# Reviewing a minibinder against a Mycoplasma marinum PPC domain

The target is a PPC domain-containing protein from Mycoplasma marinum, or possibly one domain of it. Its site spans a helix, several strands and nearby loops, and is rich in charged side chains.

Target sequence: MEYKKLNNGSIALKISIGEKIRESLTKLVADEAIKFAKIEGVGAIENVTLGFLQENGEYKTKEFKEELELLSMKGSIAGDGEIHLHVTLGKKDFSVIGGHFFEGEVIGVGEIFITILSDQSILKKQTGKDKFPTWQLK

Starting binder sequence: MSKEEKKAQHERQLIDLQIMLKSVEKQIKEVKDEVIRSRFEAAAEALAEVIESGKFTHAQYFDLDLALLDLLQAANREINAYEERQARKKQ

The 91-residue binder meets the site with helices 1 and 3. All structures and binding effects described here come from computation, and none has been measured. Each design applies its swaps to the working design, the best so far, and is compared with it.

## 1. Position 70

Aspartate 70 to glutamine removes a helix 3 charge that pairs with target Lys20. The swap is expected to hurt and is dropped. The binder can no longer be placed reliably, so the lost salt bridge is only a plausible cause.

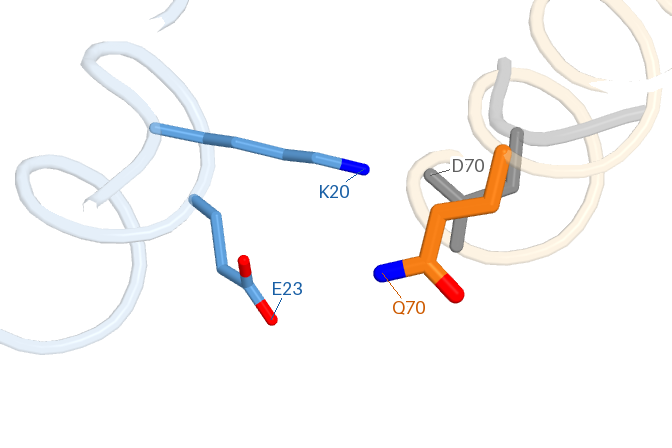
Aspartate 70 to glutamine near target Lys20 and Glu23, with the old side chain gray, the new one orange and target residues blue. Here and below, any dashes link polar atoms that lie close in one sampled model; the description keeps to bonds found in a majority of the models.

## 2. Positions 12, 23 and 70

This design combines arginine 12 to lysine, serine 23 to tyrosine and aspartate 70 to asparagine. On the target, Arg12 pairs with Glu82 and touches Lys124 and Pro133, Ser23 grazes Tyr59, and Asp70 pairs with Lys20. The result is a poorer predicted binder and is set aside. No dependable model shows which swap matters.

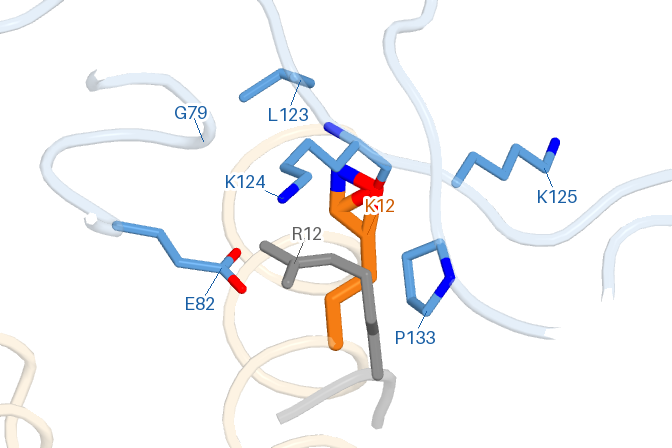
Arginine 12 to lysine beside target Glu82, Lys124 and Pro133.

## 3. Position 66

Leucine 66 to glutamine alters a side chain resting on Arg22, Glu23 and Thr26 of the target helix. The design is predicted to bind more weakly, so leucine stays. The new placement is uncertain, but a polar amide probably covers the carbon portions of those residues less well.

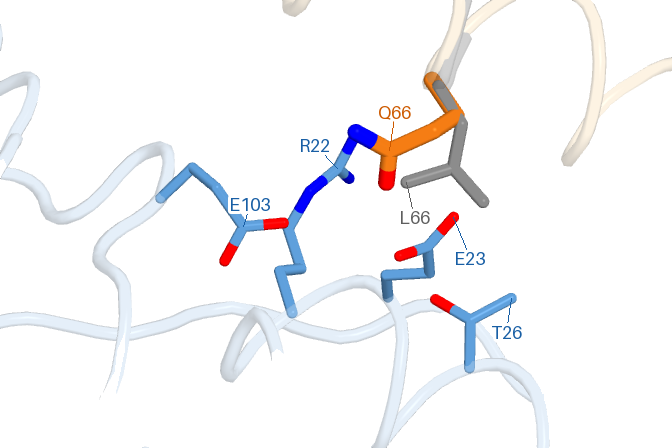
Leucine 66 to glutamine, overlaid on the earlier design's pose, with target Arg22, Glu23 and Thr26.

## 4. Positions 13, 20 and 80

The swaps are glutamine 13 to serine, methionine 20 to phenylalanine and asparagine 80 to histidine. The old residues respectively hydrogen-bond to target Glu82, lie against target Phe102 and brush target Glu63. Predicted binding hardly moves, and none is kept. Ser13 loses contact, Phe20 still meets target Phe102, and His80 stays peripheral. Gains and losses may be cancelling.

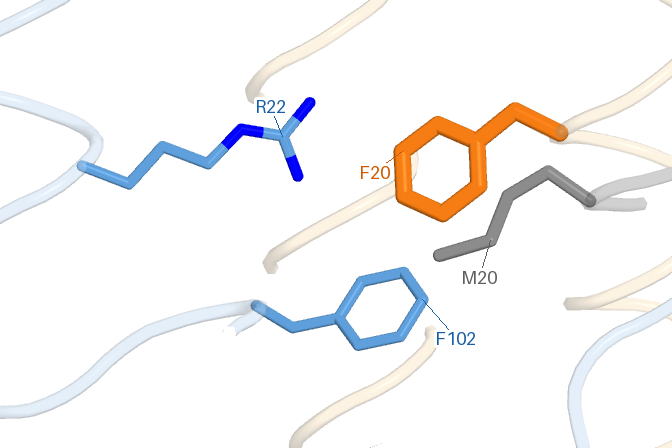
Methionine 20 to phenylalanine near target Arg22 and Phe102.

## 5. Position 69

Leucine 69 to methionine changes a residue nestled against target Arg22, Phe102 and Glu103. The swap is predicted to be harmless, though it is not adopted. Methionine reaches the same partners, suggesting that either hydrophobic shape fits.

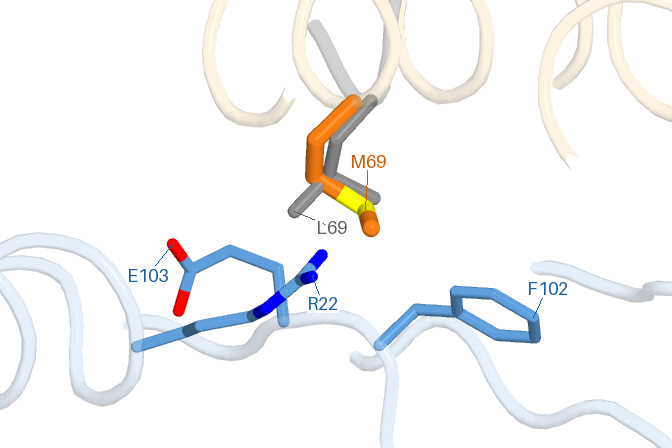
Leucine 69 to methionine among target Arg22, Phe102 and Glu103.

## 6. Position 12

Arginine 12 to serine shortens a helix 1 residue that pairs with target Glu82, bonds to the backbone of target Lys124 and touches target Pro133. The design is predicted to bind far more tightly and becomes the working design. Serine keeps the proline contact, while binder Gln9 settles against target Gly79, Asp80 and Leu123. Arginine's bulk, or its charge near the lysine, may cost more than its salt bridge returns.

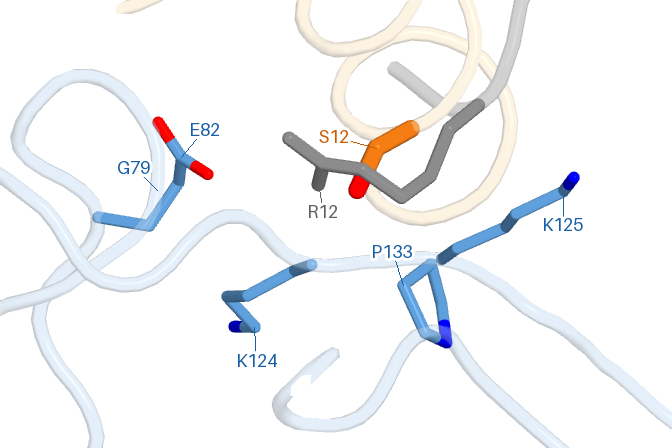
Arginine 12 to serine with target Glu82, Lys124 and Pro133.

## 7. Positions 13, 58 and 73

Glutamine 13 to lysine, histidine 58 to arginine and glutamine 73 to valine replace residues that hydrogen-bond to target Glu82, Asp80 and Thr49, respectively. The combination is computed to be favorable and is carried forward.

Lys13 and Arg58 both form salt bridges with target Asp80, although Arg58 also approaches the positive target Lys35. Val73 gives up the hydrogen bond but stays against target Glu103. Better charge matching at the acidic loop is a likely reason, though no swap is isolated.

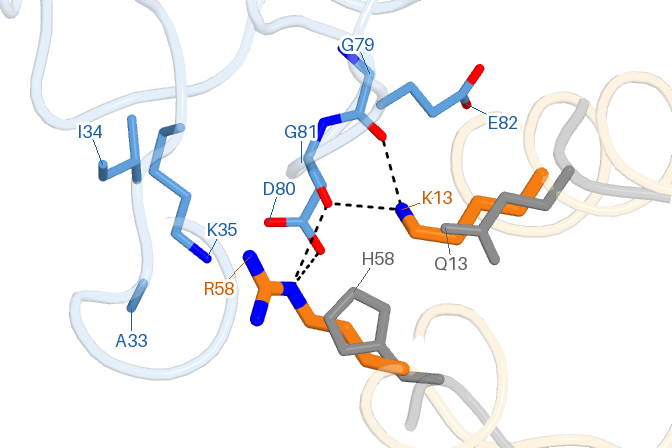
Histidine 58 to arginine and glutamine 13 to lysine around target Lys35, Asp80 and Glu82.

## 8. Positions 17, 23 and 26

Helix 1 takes leucine 17 to alanine, serine 23 to valine and lysine 26 to glycine. Leu17 has no lasting target contact, Ser23 now bonds to the backbone of target Tyr59, and Lys26 skims target Glu58 through Lys60. These swaps are expected to hurt and are discarded. Val23 trades the hydrogen bond for packing against target Tyr59 and Phe102, while Ala17 and Gly26 make no stable contact. The lost bond or glycine's tendency to loosen helices could be responsible.

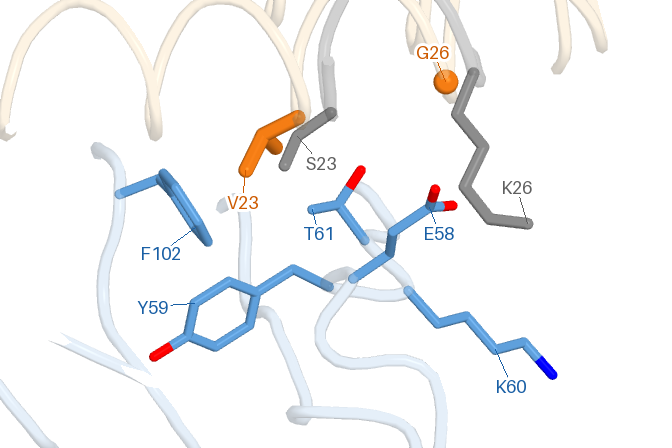
Serine 23 to valine and lysine 26 to glycine near target Glu58, Tyr59 and Phe102.

## 9. Positions 22, 26 and 66

Lysine 22 to glutamate and lysine 26 to glutamate reverse charges near target Glu58, while leucine 66 to isoleucine reshapes the contact with target Glu23 and Thr26. This is a much poorer predicted binder and is not kept. Ile66 retains its partners, but both new glutamates sit close to target Glu58, making repulsion a likely contributor.

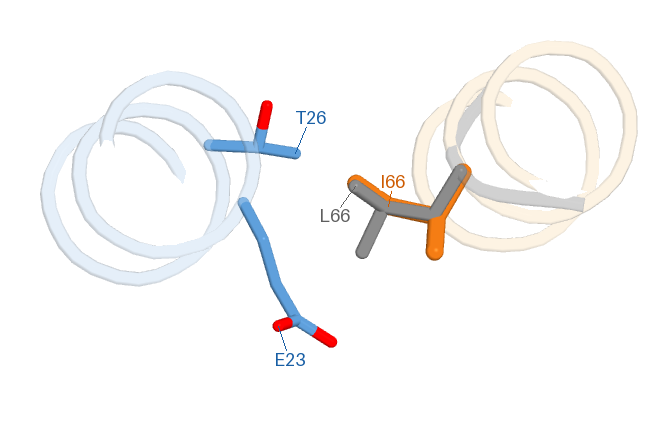
Leucine 66 to isoleucine against target Glu23 and Thr26.

## 10. Positions 12, 58 and 65

Serine 12 to arginine and arginine 58 to histidine accompany aspartate 65 to asparagine. Ser12 now hydrogen-bonds to target Glu82, Arg58 pairs with target Asp80, and Asp65 pairs with target Arg22. The set is computed to be strongly unfavorable and is dropped. No trustworthy arrangement emerges, but restored bulk and lost charge pairs could both contribute.

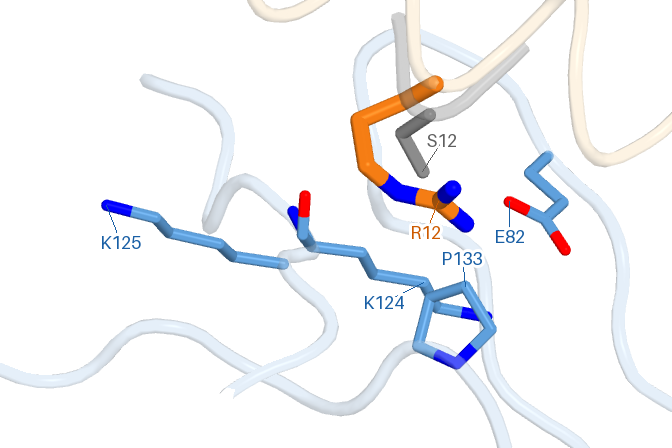
Serine 12 to arginine near target Glu82, Lys124, Lys125 and Pro133.

## 11. Position 84

Glutamate 84 to glycine removes a salt bridge to target Lys65, late in helix 3. Predicted binding is essentially unchanged, and glutamate stays. Glycine makes no persistent contact, so this outlying charge pair probably adds little.

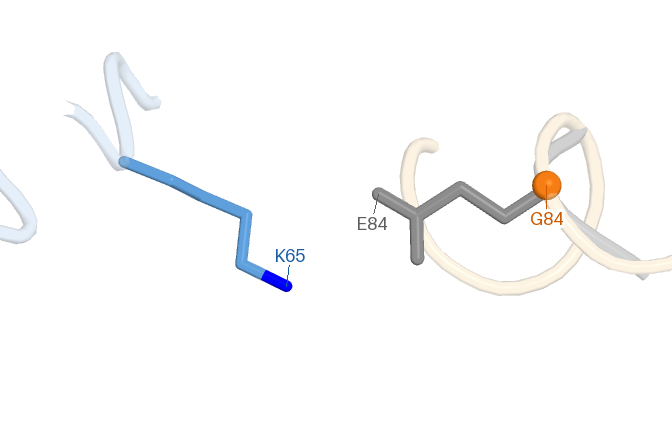
Glutamate 84 to glycine beside target Lys65.

## 12. Position 19

Isoleucine 19 to arginine replaces a residue lying against target Tyr59 and Phe132. The swap is computed to be neutral and is not adopted. Arginine keeps the phenylalanine contact and bonds to the backbone of target Gly57, perhaps offsetting the lost tyrosine packing.

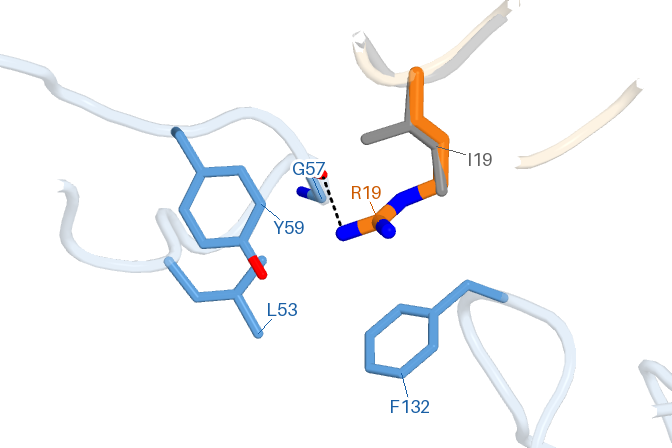
Isoleucine 19 to arginine with target Gly57, Tyr59 and Phe132.

## 13. Position 76

Asparagine 76 to glutamine lengthens an amide that hydrogen-bonds to target Thr61 and touches target Lys62. The design is predicted to bind far more weakly, so asparagine remains. Gln76 keeps the bond but shifts its packing to target Glu63. Binder Gln27 and Asn80 exchange their backbone bonds to target Thr61 and Glu63 for side-chain bonds. The added length may disturb a close fit along this strand.

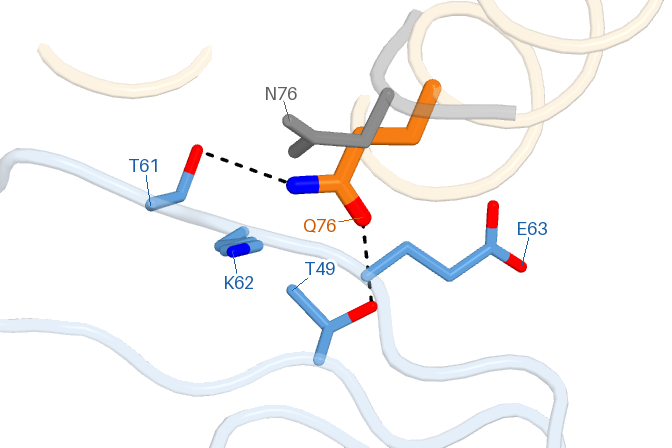
Asparagine 76 to glutamine along target Thr61, Lys62 and Glu63.

## 14. Position 12

Serine 12 to arginine, alone this time, replaces a residue bonded to target Glu82 and tucked against target Lys124 and Pro133. The swap is predicted to be very harmful, and serine stays. Arginine regains its salt bridge but brings positive charge near that lysine, and binder Lys13 and Ile15 lose packing. This supports the inference that a long, positive side chain fits poorly here.

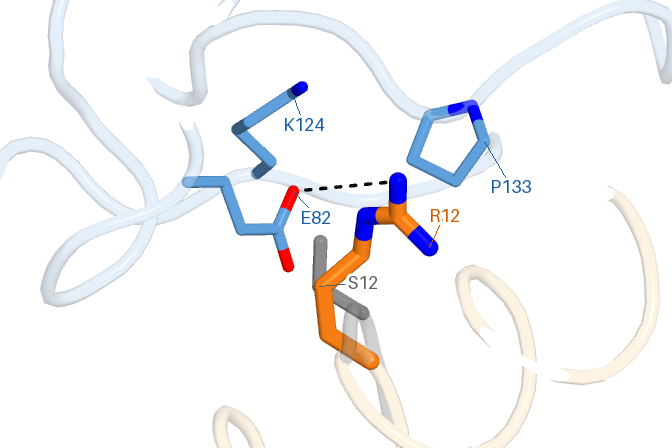
Serine 12 to arginine among target Glu82, Lys124 and Pro133.

## 15. Positions 73, 77 and 84

Helix 3 takes valine 73 to leucine, arginine 77 to tyrosine and glutamate 84 to asparagine. Val73 touches target Glu103, Arg77 pairs with target Glu63 and Glu105, and Glu84 pairs with target Lys65. The swaps are expected to hurt greatly and are dropped. The complex is too uncertain to interpret, but since position 84 tolerates glycine, suspicion falls on the other two.

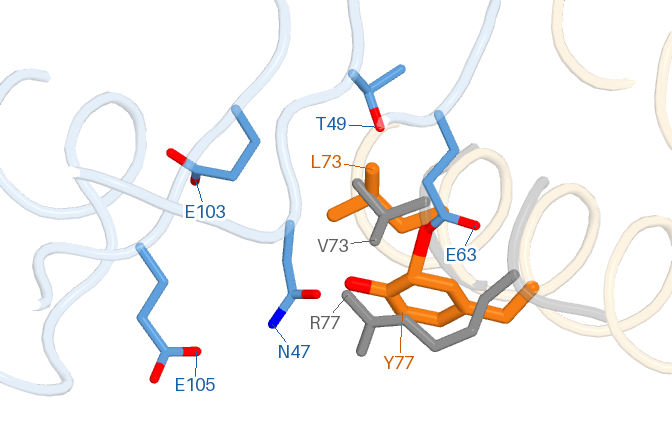
Valine 73 to leucine and arginine 77 to tyrosine near target Glu63, Glu103 and Glu105.

## 16. Positions 20, 61 and 72

This design combines methionine 20 to leucine, tyrosine 61 to glutamate and leucine 72 to valine. Met20 and Leu72 rest on target Phe102, and Tyr61 on target Glu82. Predicted binding is much weaker, and the working design stands. Without a credible placement, thinner packing at the phenylalanine and repulsion from the target glutamate remain guesses.

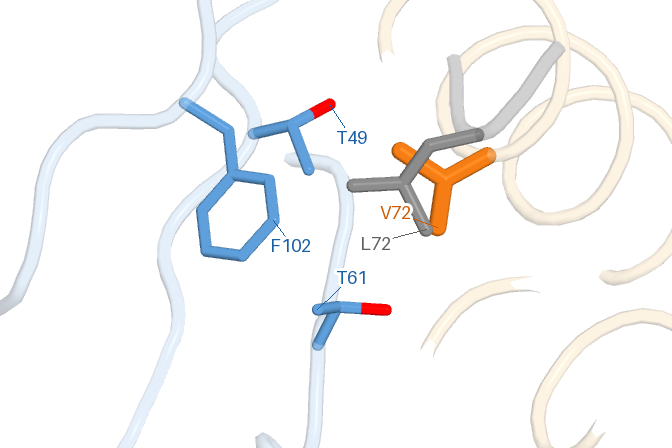
Leucine 72 to valine beside target Thr49, Thr61 and Phe102.

## 17. Positions 16, 19 and 77

The swaps are aspartate 16 to glutamine, isoleucine 19 to arginine and arginine 77 to lysine. Asp16 sits near target Glu82, Ile19 touches target Tyr59 and Phe132, and Arg77 pairs with target Glu63 and Glu105. Together they are predicted to be helpful and enter the working design.

Gln16 hydrogen-bonds to target Glu82, Arg19 again reaches the backbone of target Gly57, and Lys77 touches target Glu63 without the salt bridges. Replacing an acid-to-acid repulsion with a hydrogen bond is an attractive explanation, but only the position 19 swap is tested alone, so credit stays with the group.

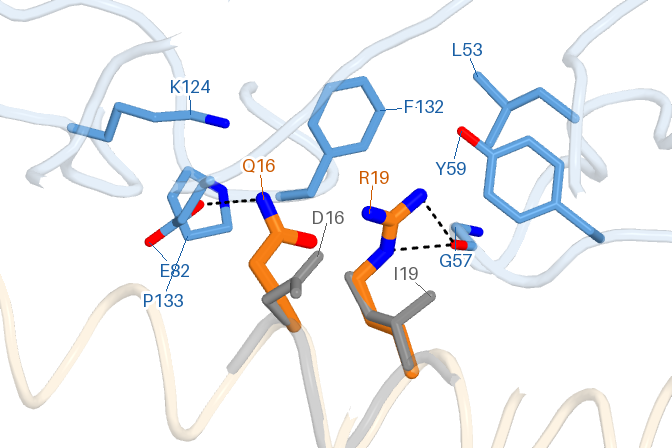
Isoleucine 19 to arginine and aspartate 16 to glutamine with target Gly57, Glu82 and Phe132.

## The resulting binder

Design 17 is the best overall and a far better predicted binder than the start, with a confidently modelled interface. It carries Ser12, Lys13, Gln16, Arg19, Arg58, Val73 and Lys77.

Final binder sequence: MSKEEKKAQHESKLIQLQRMLKSVEKQIKEVKDEVIRSRFEAAAEALAEVIESGKFTRAQYFDLDLALLDLLVAANKEINAYEERQARKKQ

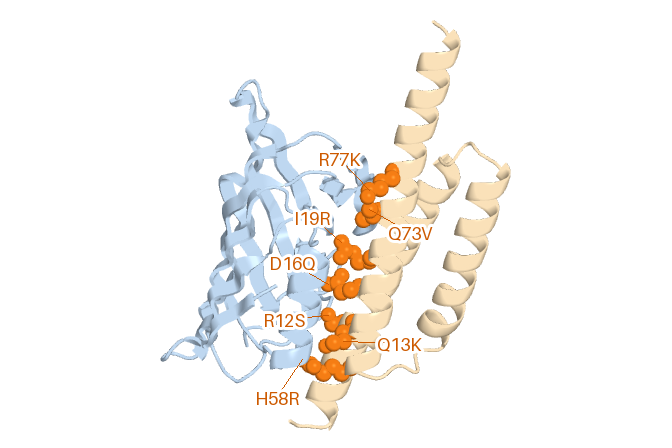
The final complex, with the target pale blue, the binder pale orange and side chains that differ from the start as orange spheres.

## What the predictions favor

On helix 1, the clearest preference is for small serine over arginine at position 12. Grouped swaps also favor a neutral amide at 16, facing target Glu82, and positive side chains at 13 and at 58 on helix 3, near target Asp80.

Along helix 3, single swaps favor hydrophobic leucine at 66, acidic aspartate at 70 and short asparagine at 76, each over glutamine. The reason for Asp70 is uncertain, since the final model lacks its salt bridge. Binder Met20, Leu69 and Leu72 give target Phe102 a hydrophobic cover, and Asp65 pairs with target Arg22. Positions 19, 69 and 84 each tolerate the alternative tried alone.

With less certainty, the predictions discourage acids facing target Glu58, glycine within helix 1 and bulkier residues at 73 and 77. They also caution against choosing a residue for its salt bridge alone, since fit and neighboring charges can matter more.